# Shaping a helical minibinder for a CENP-V/GFA domain

The target, a CENP-V/GFA domain-containing protein from leotiomyceta: MPTNGRCLCGDVKVQITTPISTLSSLVCHCANCKRRSGGVASYAFMVPKEHASITGDNHVNHSDPNTSSGKPMQRSMCSRCGSPVRIIEGHAPDVWCLQYGLFADEVELPRPKLELFRSKACGWVAEVGEDVKETQ

The starting design, a 72-residue minibinder: SRERRQRLFDRLQELYRRRERREYRLSQEAFDALYILQYAFDMMGFDDEDEDEMERMVDELERMFDEEERRQ

This is the structural model for those sequences.
């Protein structure tokens, strides 16, 4: 069965058609991920676009050209409630990063597979990823 | 430094070109690692300490690509 998710107000709906347990996933502690997500870290599933769908008239996109590579990053959200929804990294347009929180109460959210910028994590946040990328 | 960041970026772009030239698909592990490094590079905000961590990750990814190519 597919896994369904939604923004806070419900106007943007998302679906993942493959088992969540098979997906790669990440947690990122960099400052920009904190600012964008509004949390002490940002959590996302990495989903091939053919295994996901997004509907809703309030799903809006911001194309951010301010990247180190120069390829714009696509950041989407619900325009009614502000919930972050999807990031598309310019070098991998066929992969959607879908925010973990969209699937709250739909599934037990899994431990993220990869953890980035652990050295930037808040000091009281324990290691959560299976494969932590930080200075050792 | 800006020079070090540019060199790291160039190495990542070469890995991306190696991926595109391959006759077989990368392992999921290698694909995820490449994606994650590009994502981190584009999010901005890292400093000199982050450059050391990024370089270790690039080193590891290059080793993964080399190993996968040897298996062919």
């Amino acid at each position: 069965m597919p896994t369904n998710g939604r923004c806070l107000c419900g106007d943007v709906k998302v679906q993942i058609t493959t088992p969540i347990s098979t997906l790669s996933s990440l947690v990122c502690h960099c400052a920009n991920c904190k600012r964008r997500s509004g949390g002490v870290a940002s959590y996302a599933f990495m989903v091939p676009k053919e295994h996901a769908s997004i509907t809703g008239d309030n799903h809006v996109n911001h194309s951010d050209p301010n990247t180190s590579s120069g390829k714009p990053m696509q950041r989407s959200m619900c325009s009614r409630c502000g919930s972050p929804v999807r990031i598309i990294e310019g070098h991998a347009p066929d992969v959607w990063c879908l925010q973990y929180g969209l699937f709250a109460d739909e599934v037990e959210l899994p431990r993220p597979k990869l953890e980035l910028f652990r050295s930037k994590a808040c000091g009281w946040v324990a290691e959560v990823g299976e494969d932590v990328k930080e200075t050792q | 430094s800006r020079e070090r960041r540019q060199r790291l970026f160039d190495r990542l772009q070469e890995l991306y070109r190696r991926r595109e030239r391959r006759e077989y698909r990368l392992s999921q592990e290698a694909f995820d690692a490449l994606y994650i490094l590009q994502y981190a590079f584009d999010m901005m905000g890292f400093d000199d300490e982050d450059e050391d961590e990024m370089e270790r990750m690039v080193d590891e990814l290059e080793r993964m690509f080399d190993e996968e190519e040897r298996r062919q």

The site centers on target strands carrying Leu26, Met46, Met73, Val95, Leu114 and Leu116. Around them lie a loop with Ser68 and Ser69, another with Glu89 and His91, and an edge formed by Phe117 and Lys120. The binder lays its second helix across this surface, flanked by its first and third.

All structures here are modeled, and the effects on binding are estimates that no experiment has tested. Each mutant is built from and compared with the working design, the best one so far.

## The Phe117 edge and the middle helix

For the D50W mutant, predicted affinity holds steady. The binder's Asp50, in helix 3, rests on target Phe117 and forms a salt bridge with Lys120. Tryptophan lies against both, so added packing may offset the lost charge pair. The starting design stays.

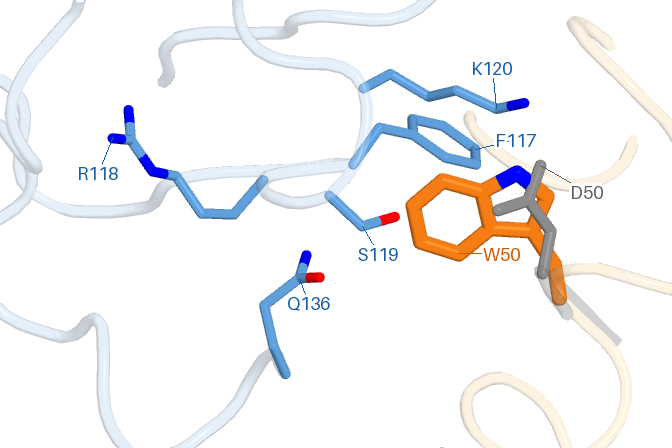
D50W beside target Phe117 and Lys120, with the old side chain in gray, the new one in orange and target residues in blue. The close-ups each come from a single predicted structure, whose polar contacts are dashed; the text counts only contacts that most of the models share.

The predicted outcome of M43E is a gain in binding. In helix 2, the binder's Met43 touches target Cys30, Cys33 and Met73. Glutamate still reaches Cys30 and Met73, hydrogen-bonds to Asn32 and adds a salt bridge with Arg75. Pairing with that positive charge, which methionine cannot do, is the likely benefit. This becomes the working design.

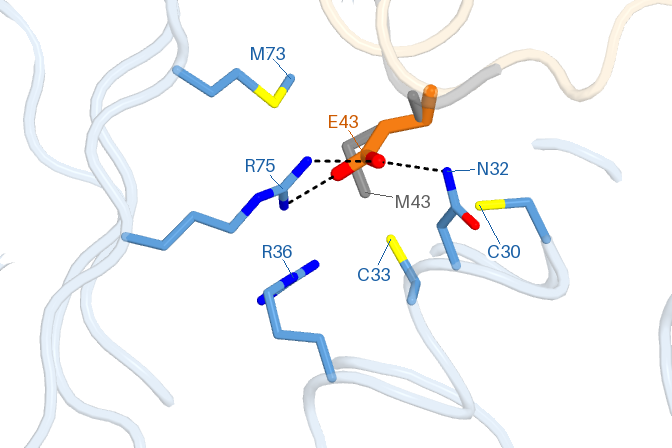
M43E among target Cys30, Asn32, Met73 and Arg75.

The F41N mutant is expected to bind about as strongly as the working design. The binder's Phe41 leans on target Ser68 and Ser69. Asparagine gives up that packing but preserves the backbone hydrogen bond to Ser68, which suggests the ring contributes little. The edit is not kept.

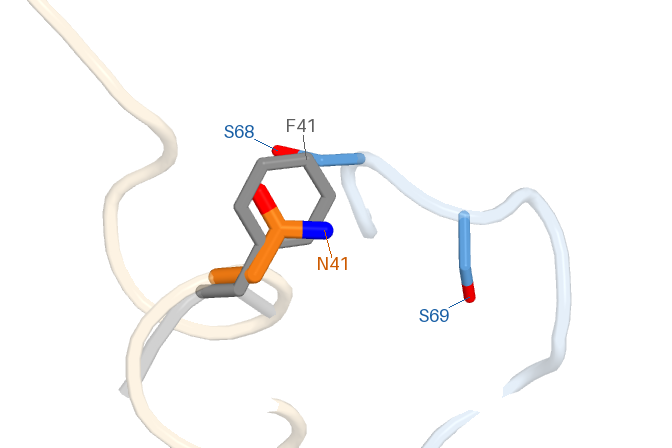
F41N next to target Ser68 and Ser69.

E53K registers as a possible no-op for predicted affinity. The binder's Glu53 only grazes target Ser119 at this stage, and lysine finds no lasting partner. Such loose contact may be why reversing the charge matters so little. Glutamate stays.

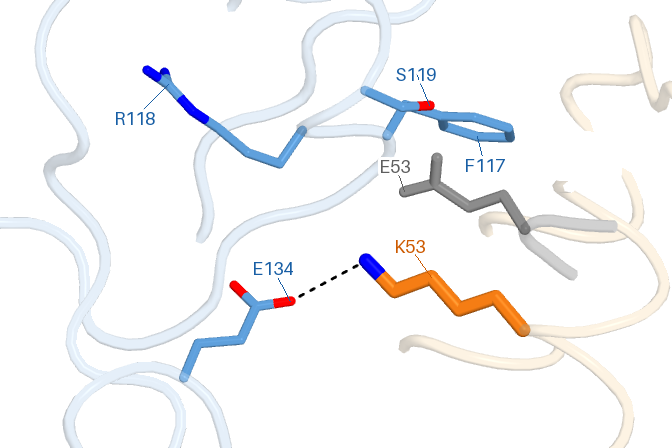
E53K near target Phe117, Arg118, Ser119 and Glu134.

Modeled binding for the mutant with D32Q and E49P seems weaker than for the working design. The binder's Gln32 keeps aspartate's hydrogen bond to target Ser24 but loses its contact with Leu114. Binder position 49 has no stable contact either way, yet the salt bridge to target Lys120 shifts from binder Asp50 to Asp48. Proline may disturb the start of helix 3, though either edit could be responsible. Both are dropped.

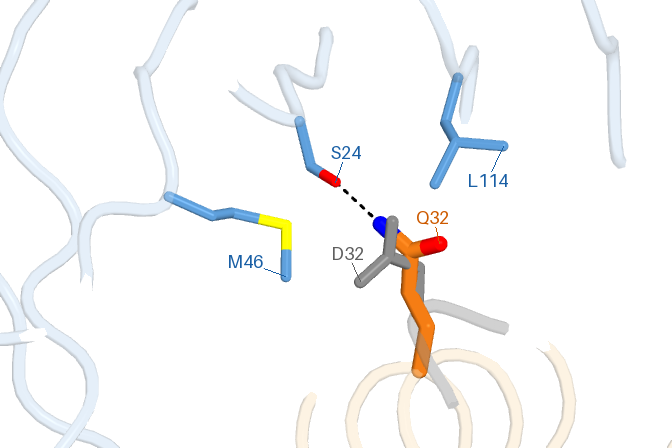
D32Q with target Ser24, Met46 and Leu114.

With A33K and D50L together, predicted affinity improves. Neither alanine nor lysine at binder position 33 engages the target steadily. Leu50 exchanges the salt bridge for packing against target Phe117 and Lys120, while the binder's Met57 settles onto target Leu116 and Phe117. Leucine plausibly suits the aromatic ring and the hydrocarbon stem of the target lysine, but this mutant cannot separate the edits. Both carry forward.

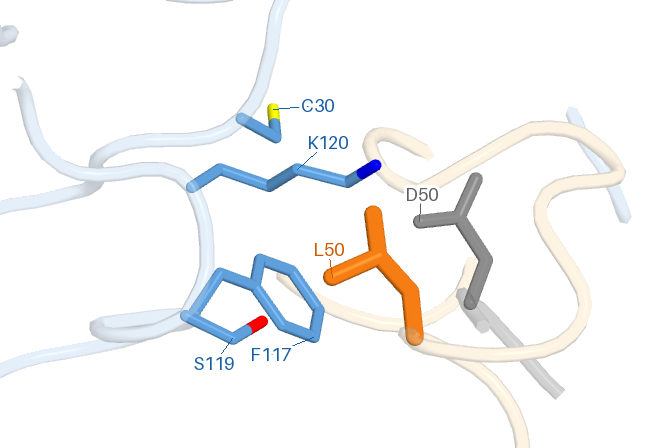
D50L beside target Cys30, Phe117 and Lys120.

The computed outcome of F41S with E53M is a large loss of binding. The binder's Ser41 hydrogen-bonds to target Ser68 but lacks the ring's packing. By now the binder's Glu53 rests on target Phe117 and hydrogen-bonds to Ser119 and the Arg118 backbone, whereas methionine merely brushes Glu134. Since losing the ring was tolerated earlier, the newly formed Glu53 bonds are a reasonable suspect, though neither edit is isolated. The pair is discarded.

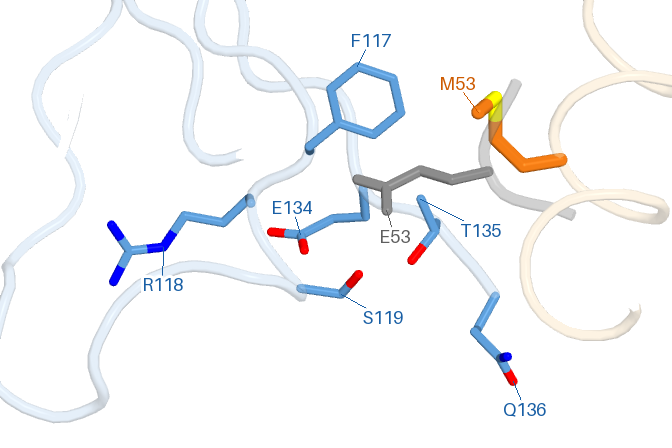
E53M near target Phe117, Arg118, Ser119 and Glu134.

The mutant combining E43Y and L50Q is predicted to bind far less strongly. It removes the binder glutamate that pairs with target Arg75 and the leucine that covers target Phe117. The complex cannot be placed reliably, so the new contacts are unknown. Losing a charge pair and a nonpolar contact at once may be too much, and neither edit is kept.

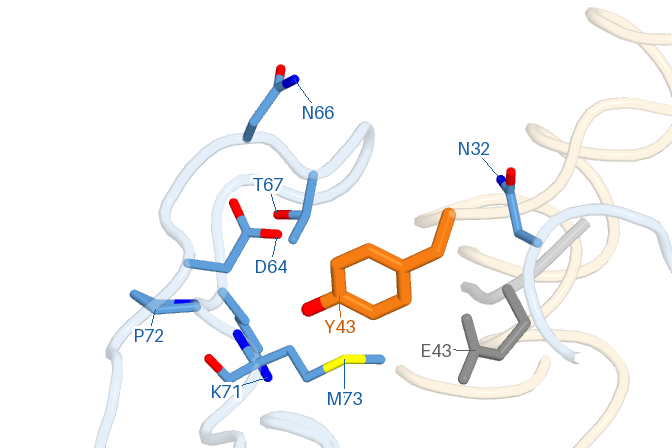
E43Y with target Asn32, Thr67, Lys71 and Met73.

## The central strands and their borders

F9L comes back as a possible no-op for modeled affinity. In binder helix 1, leucine touches target Ser69 just as phenylalanine does, so this contact apparently needs no aromatic ring. The working design is unchanged.

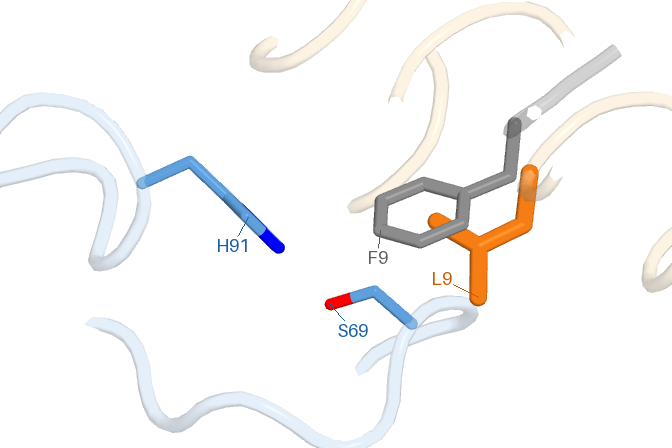
F9L beside target Ser69 and His91.

Predicted binding with Y35L and Y39F seems level with the working design. The binder's Leu35 holds on to target Val95 but lets go of Ala92. Its Phe39 keeps tyrosine's contacts with target Leu26, Met73, Ile87 and Cys97, and adds Cys33. This nonpolar surface stays largely covered, which may explain the tie. Both tyrosines remain.

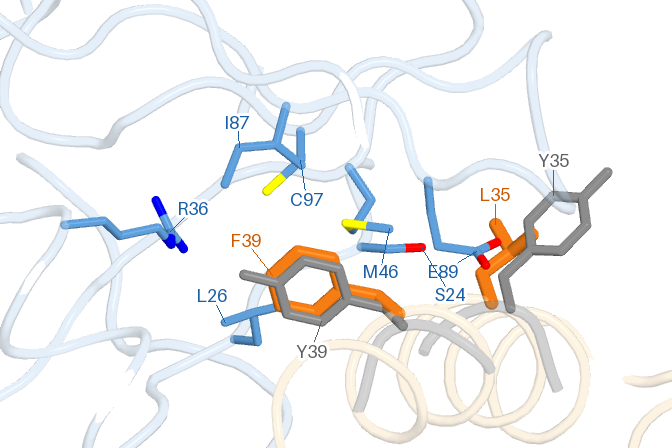
Y35L and Y39F among target Leu26, Met46, Ile87 and Cys97.

For the I36V mutant, computed affinity holds steady. Valine is a carbon smaller than the binder's Ile36, yet it reaches the same hydrophobic patch of target Leu26, Met46, Leu114 and Leu116. Either branched side chain appears adequate, and isoleucine stays.

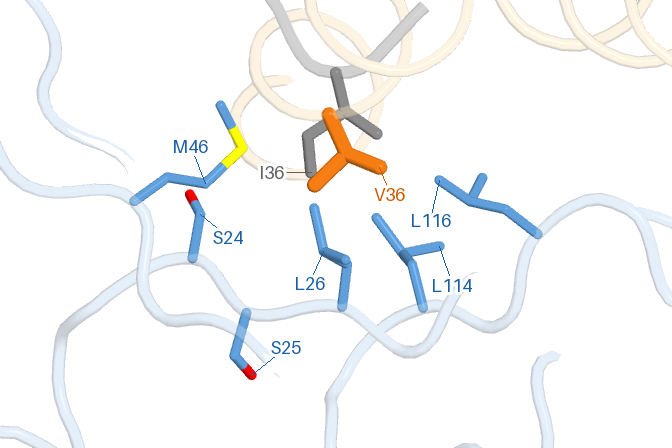
I36V with target Leu26, Met46, Leu114 and Leu116.

The predicted outcome of L50V is a loss of binding. The binder's Leu50 lies against target Phe117 and Lys120, while the shorter valine keeps hold of neither. Being hydrophobic is apparently not enough here without the length to bridge the gap. Valine is also less favorable in helices. Leucine is retained.

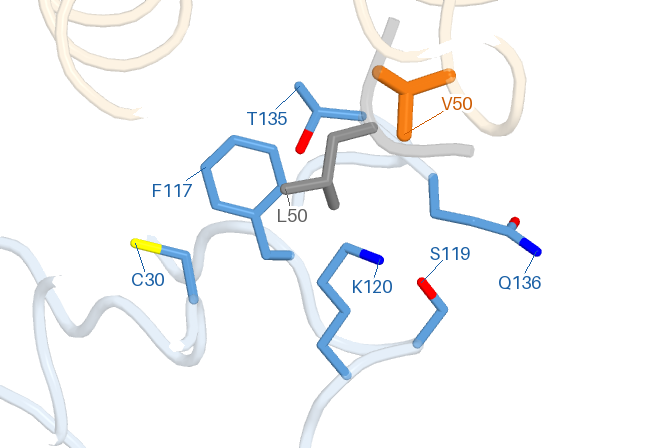
L50V near target Cys30, Phe117 and Lys120.

## The His91 and Ser69 loops

The mutant with Q13Y and Q38M is expected to bind more strongly. The binder's Gln13 hardly reaches target His91, but tyrosine packs against it. Binder Met38 keeps glutamine's contact with His91 while losing the one with target Glu89. An aromatic ring and a flexible nonpolar chain may enclose the histidine better than the glutamines do, though their separate shares are unknown. Both edits join the working design.

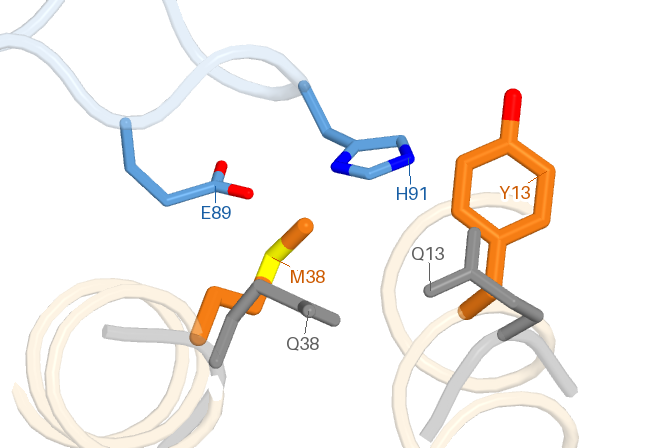
Q13Y and Q38M around target Glu89 and His91.

Y35F with D42G looks like a possible no-op for predicted affinity. The binder's Phe35 still covers target Ala92 and Val95 but cannot make tyrosine's hydrogen bond to Asp94. Glycine at binder position 42 gives up hydrogen bonds to target Ser69 and most packing, but also removes a negative charge close to target Glu89. That relief may balance the losses. Neither edit is adopted.

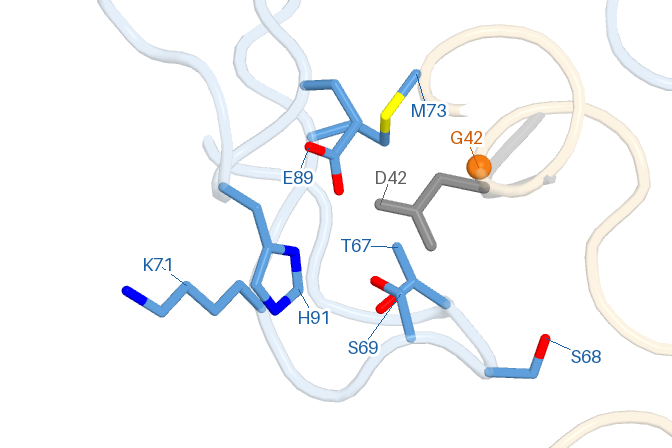
D42G beside target Thr67, Ser69, Met73 and Glu89.

## The Leu114 and Leu116 strand

Modeled binding for the A40V mutant seems on a par with the working design. The binder's Ala40 touches target Phe117, and valine extends to Leu116 as well. Meanwhile the binder's Ile36 loses that same leucine, so packing may simply be redistributed. Alanine stays.

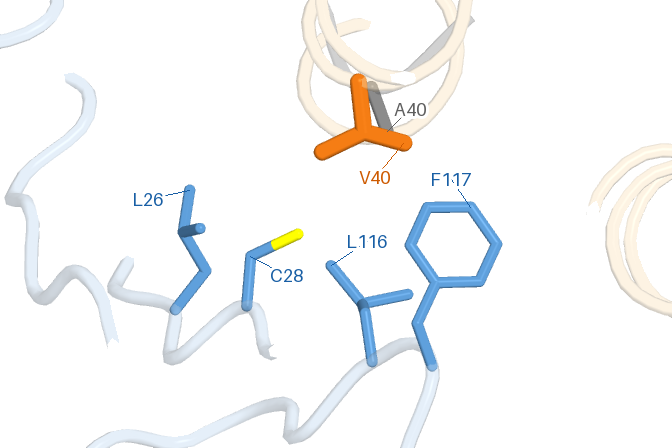
A40V with target Leu26, Leu116 and Phe117.

For the L37Y mutant, predicted affinity improves. The binder's Leu37 only skims target Leu116, whereas tyrosine rests on Leu114. The binder's Lys33 also gains contact with target Leu114 and a salt bridge to Asp131. That bridge appeared with A40V too, without a predicted gain, so fuller coverage of Leu114 is the likelier explanation. The edit carries forward.

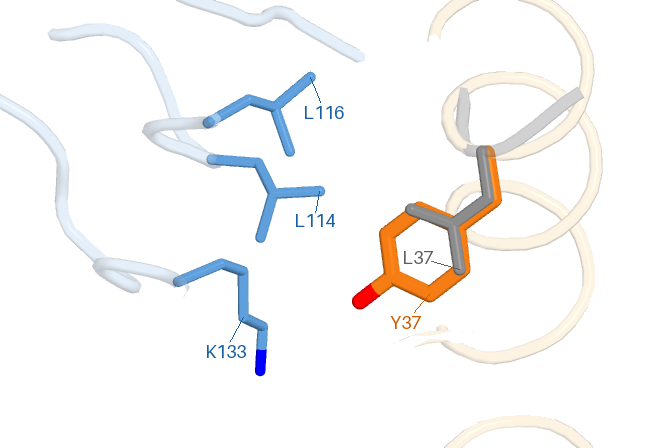
L37Y next to target Leu114, Leu116 and Lys133.

## The Val95 strand and the periphery

The computed outcome of F9M with Y35V is a loss of binding. The binder's Phe9 now contacts target Ser69 and His91, while methionine only brushes Ser69. Binder Val35 retains target Val95 but loses Ala92 and Asp94. Leucine at either position and phenylalanine at 35 were tolerated in earlier mutants, so valine may be too small, or methionine may fit poorly. Both edits are dropped.

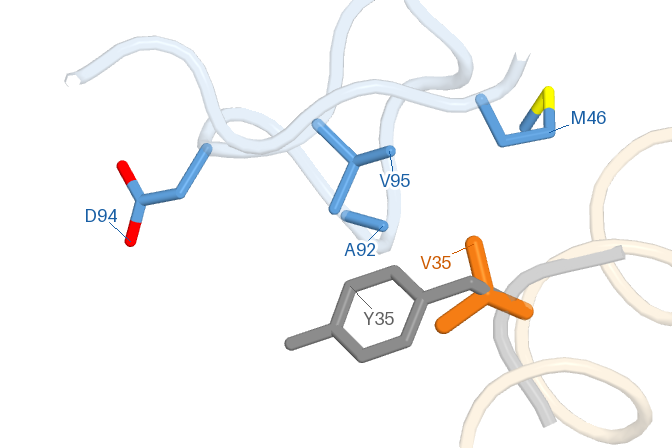
Y35V among target Met46, Ala92, Asp94 and Val95.

The Y39F mutant is predicted to bind about as strongly as the working design. With or without its hydroxyl, the binder's ring sits against target Leu26, Met46, Met73, Ile87 and Cys97. The ring itself seems to do the work, and tyrosine stays.

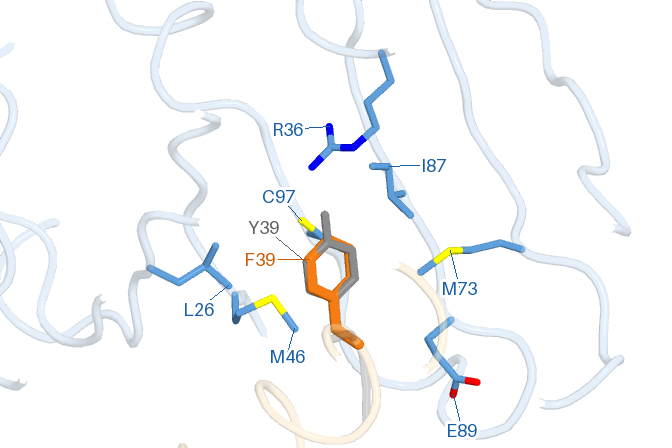
Y39F with target Leu26, Met46, Met73, Ile87 and Cys97.

Q72N reads as a possible no-op for computed affinity. The binder's last residue makes no lasting target contact as either glutamine or asparagine, so shortening it presumably has little to alter. The edit is not kept.

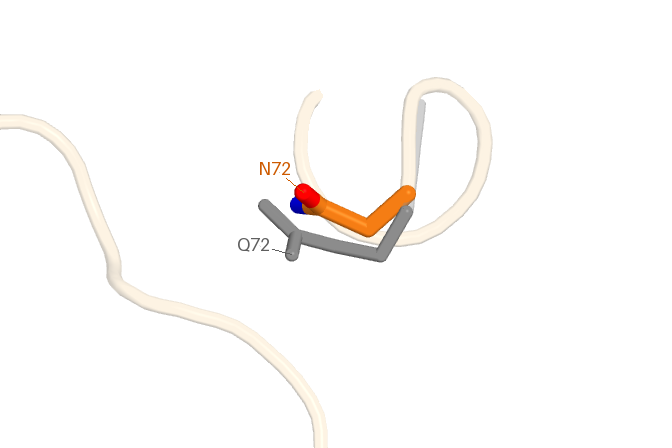
Q72N, with no target residue close enough to be drawn.

## What this target wants from a binder

The best design overall is the one completed by L37Y, which also carries Q13Y, A33K, Q38M, M43E and D50L. It is predicted to bind far better than the start, and its interface is modeled with confidence.

Its sequence: SRERRQRLFDRLYELYRRRERREYRLSQEAFDKLYIYMYAFDEMGFDDELEDEMERMVDELERMFDEEERRQ

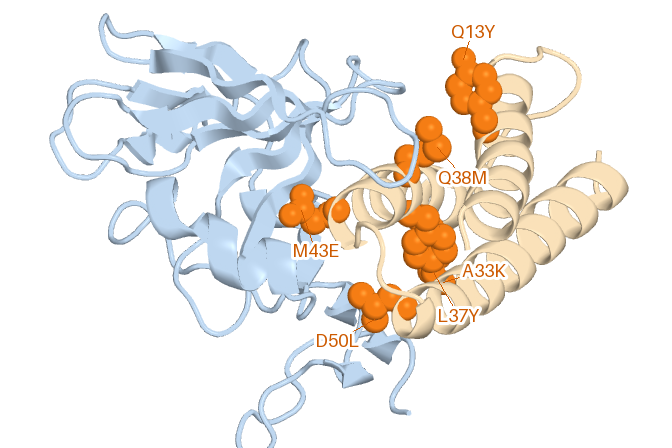
The final complex, with the target in pale blue, the binder in pale orange and side chains that differ from the start as orange spheres.

The predictions favor a nonpolar face on binder helix 2 over the target's strands. That means an aromatic ring at binder position 39, isoleucine or valine at 36, a sizable hydrophobic side chain at 35, and tyrosine at 37 to cover target Leu114. The hydroxyls of binder Tyr35 and Tyr39 appear optional, and valine at 40 offers no advantage over alanine.

Around that core, they favor binder Glu43 facing target Arg75, binder Tyr13 and Met38 together against target His91, and binder Leu50 reaching target Phe117 and Lys120. The binder's Lys33, which arrived with Leu50, ends up paired with target Asp131, and its Glu53 hydrogen-bonds to target Ser119.

The clearest thing to avoid is shortening binder Leu50 to valine. The other warnings apply to pairs of edits: E43Y with L50Q and F41S with E53M bring large predicted losses, while D32Q with E49P and F9M with Y35V bring more moderate ones. Overall, the predictions favor side chains long enough to reach the target's nonpolar patches, with polar groups kept where they have a well-matched partner.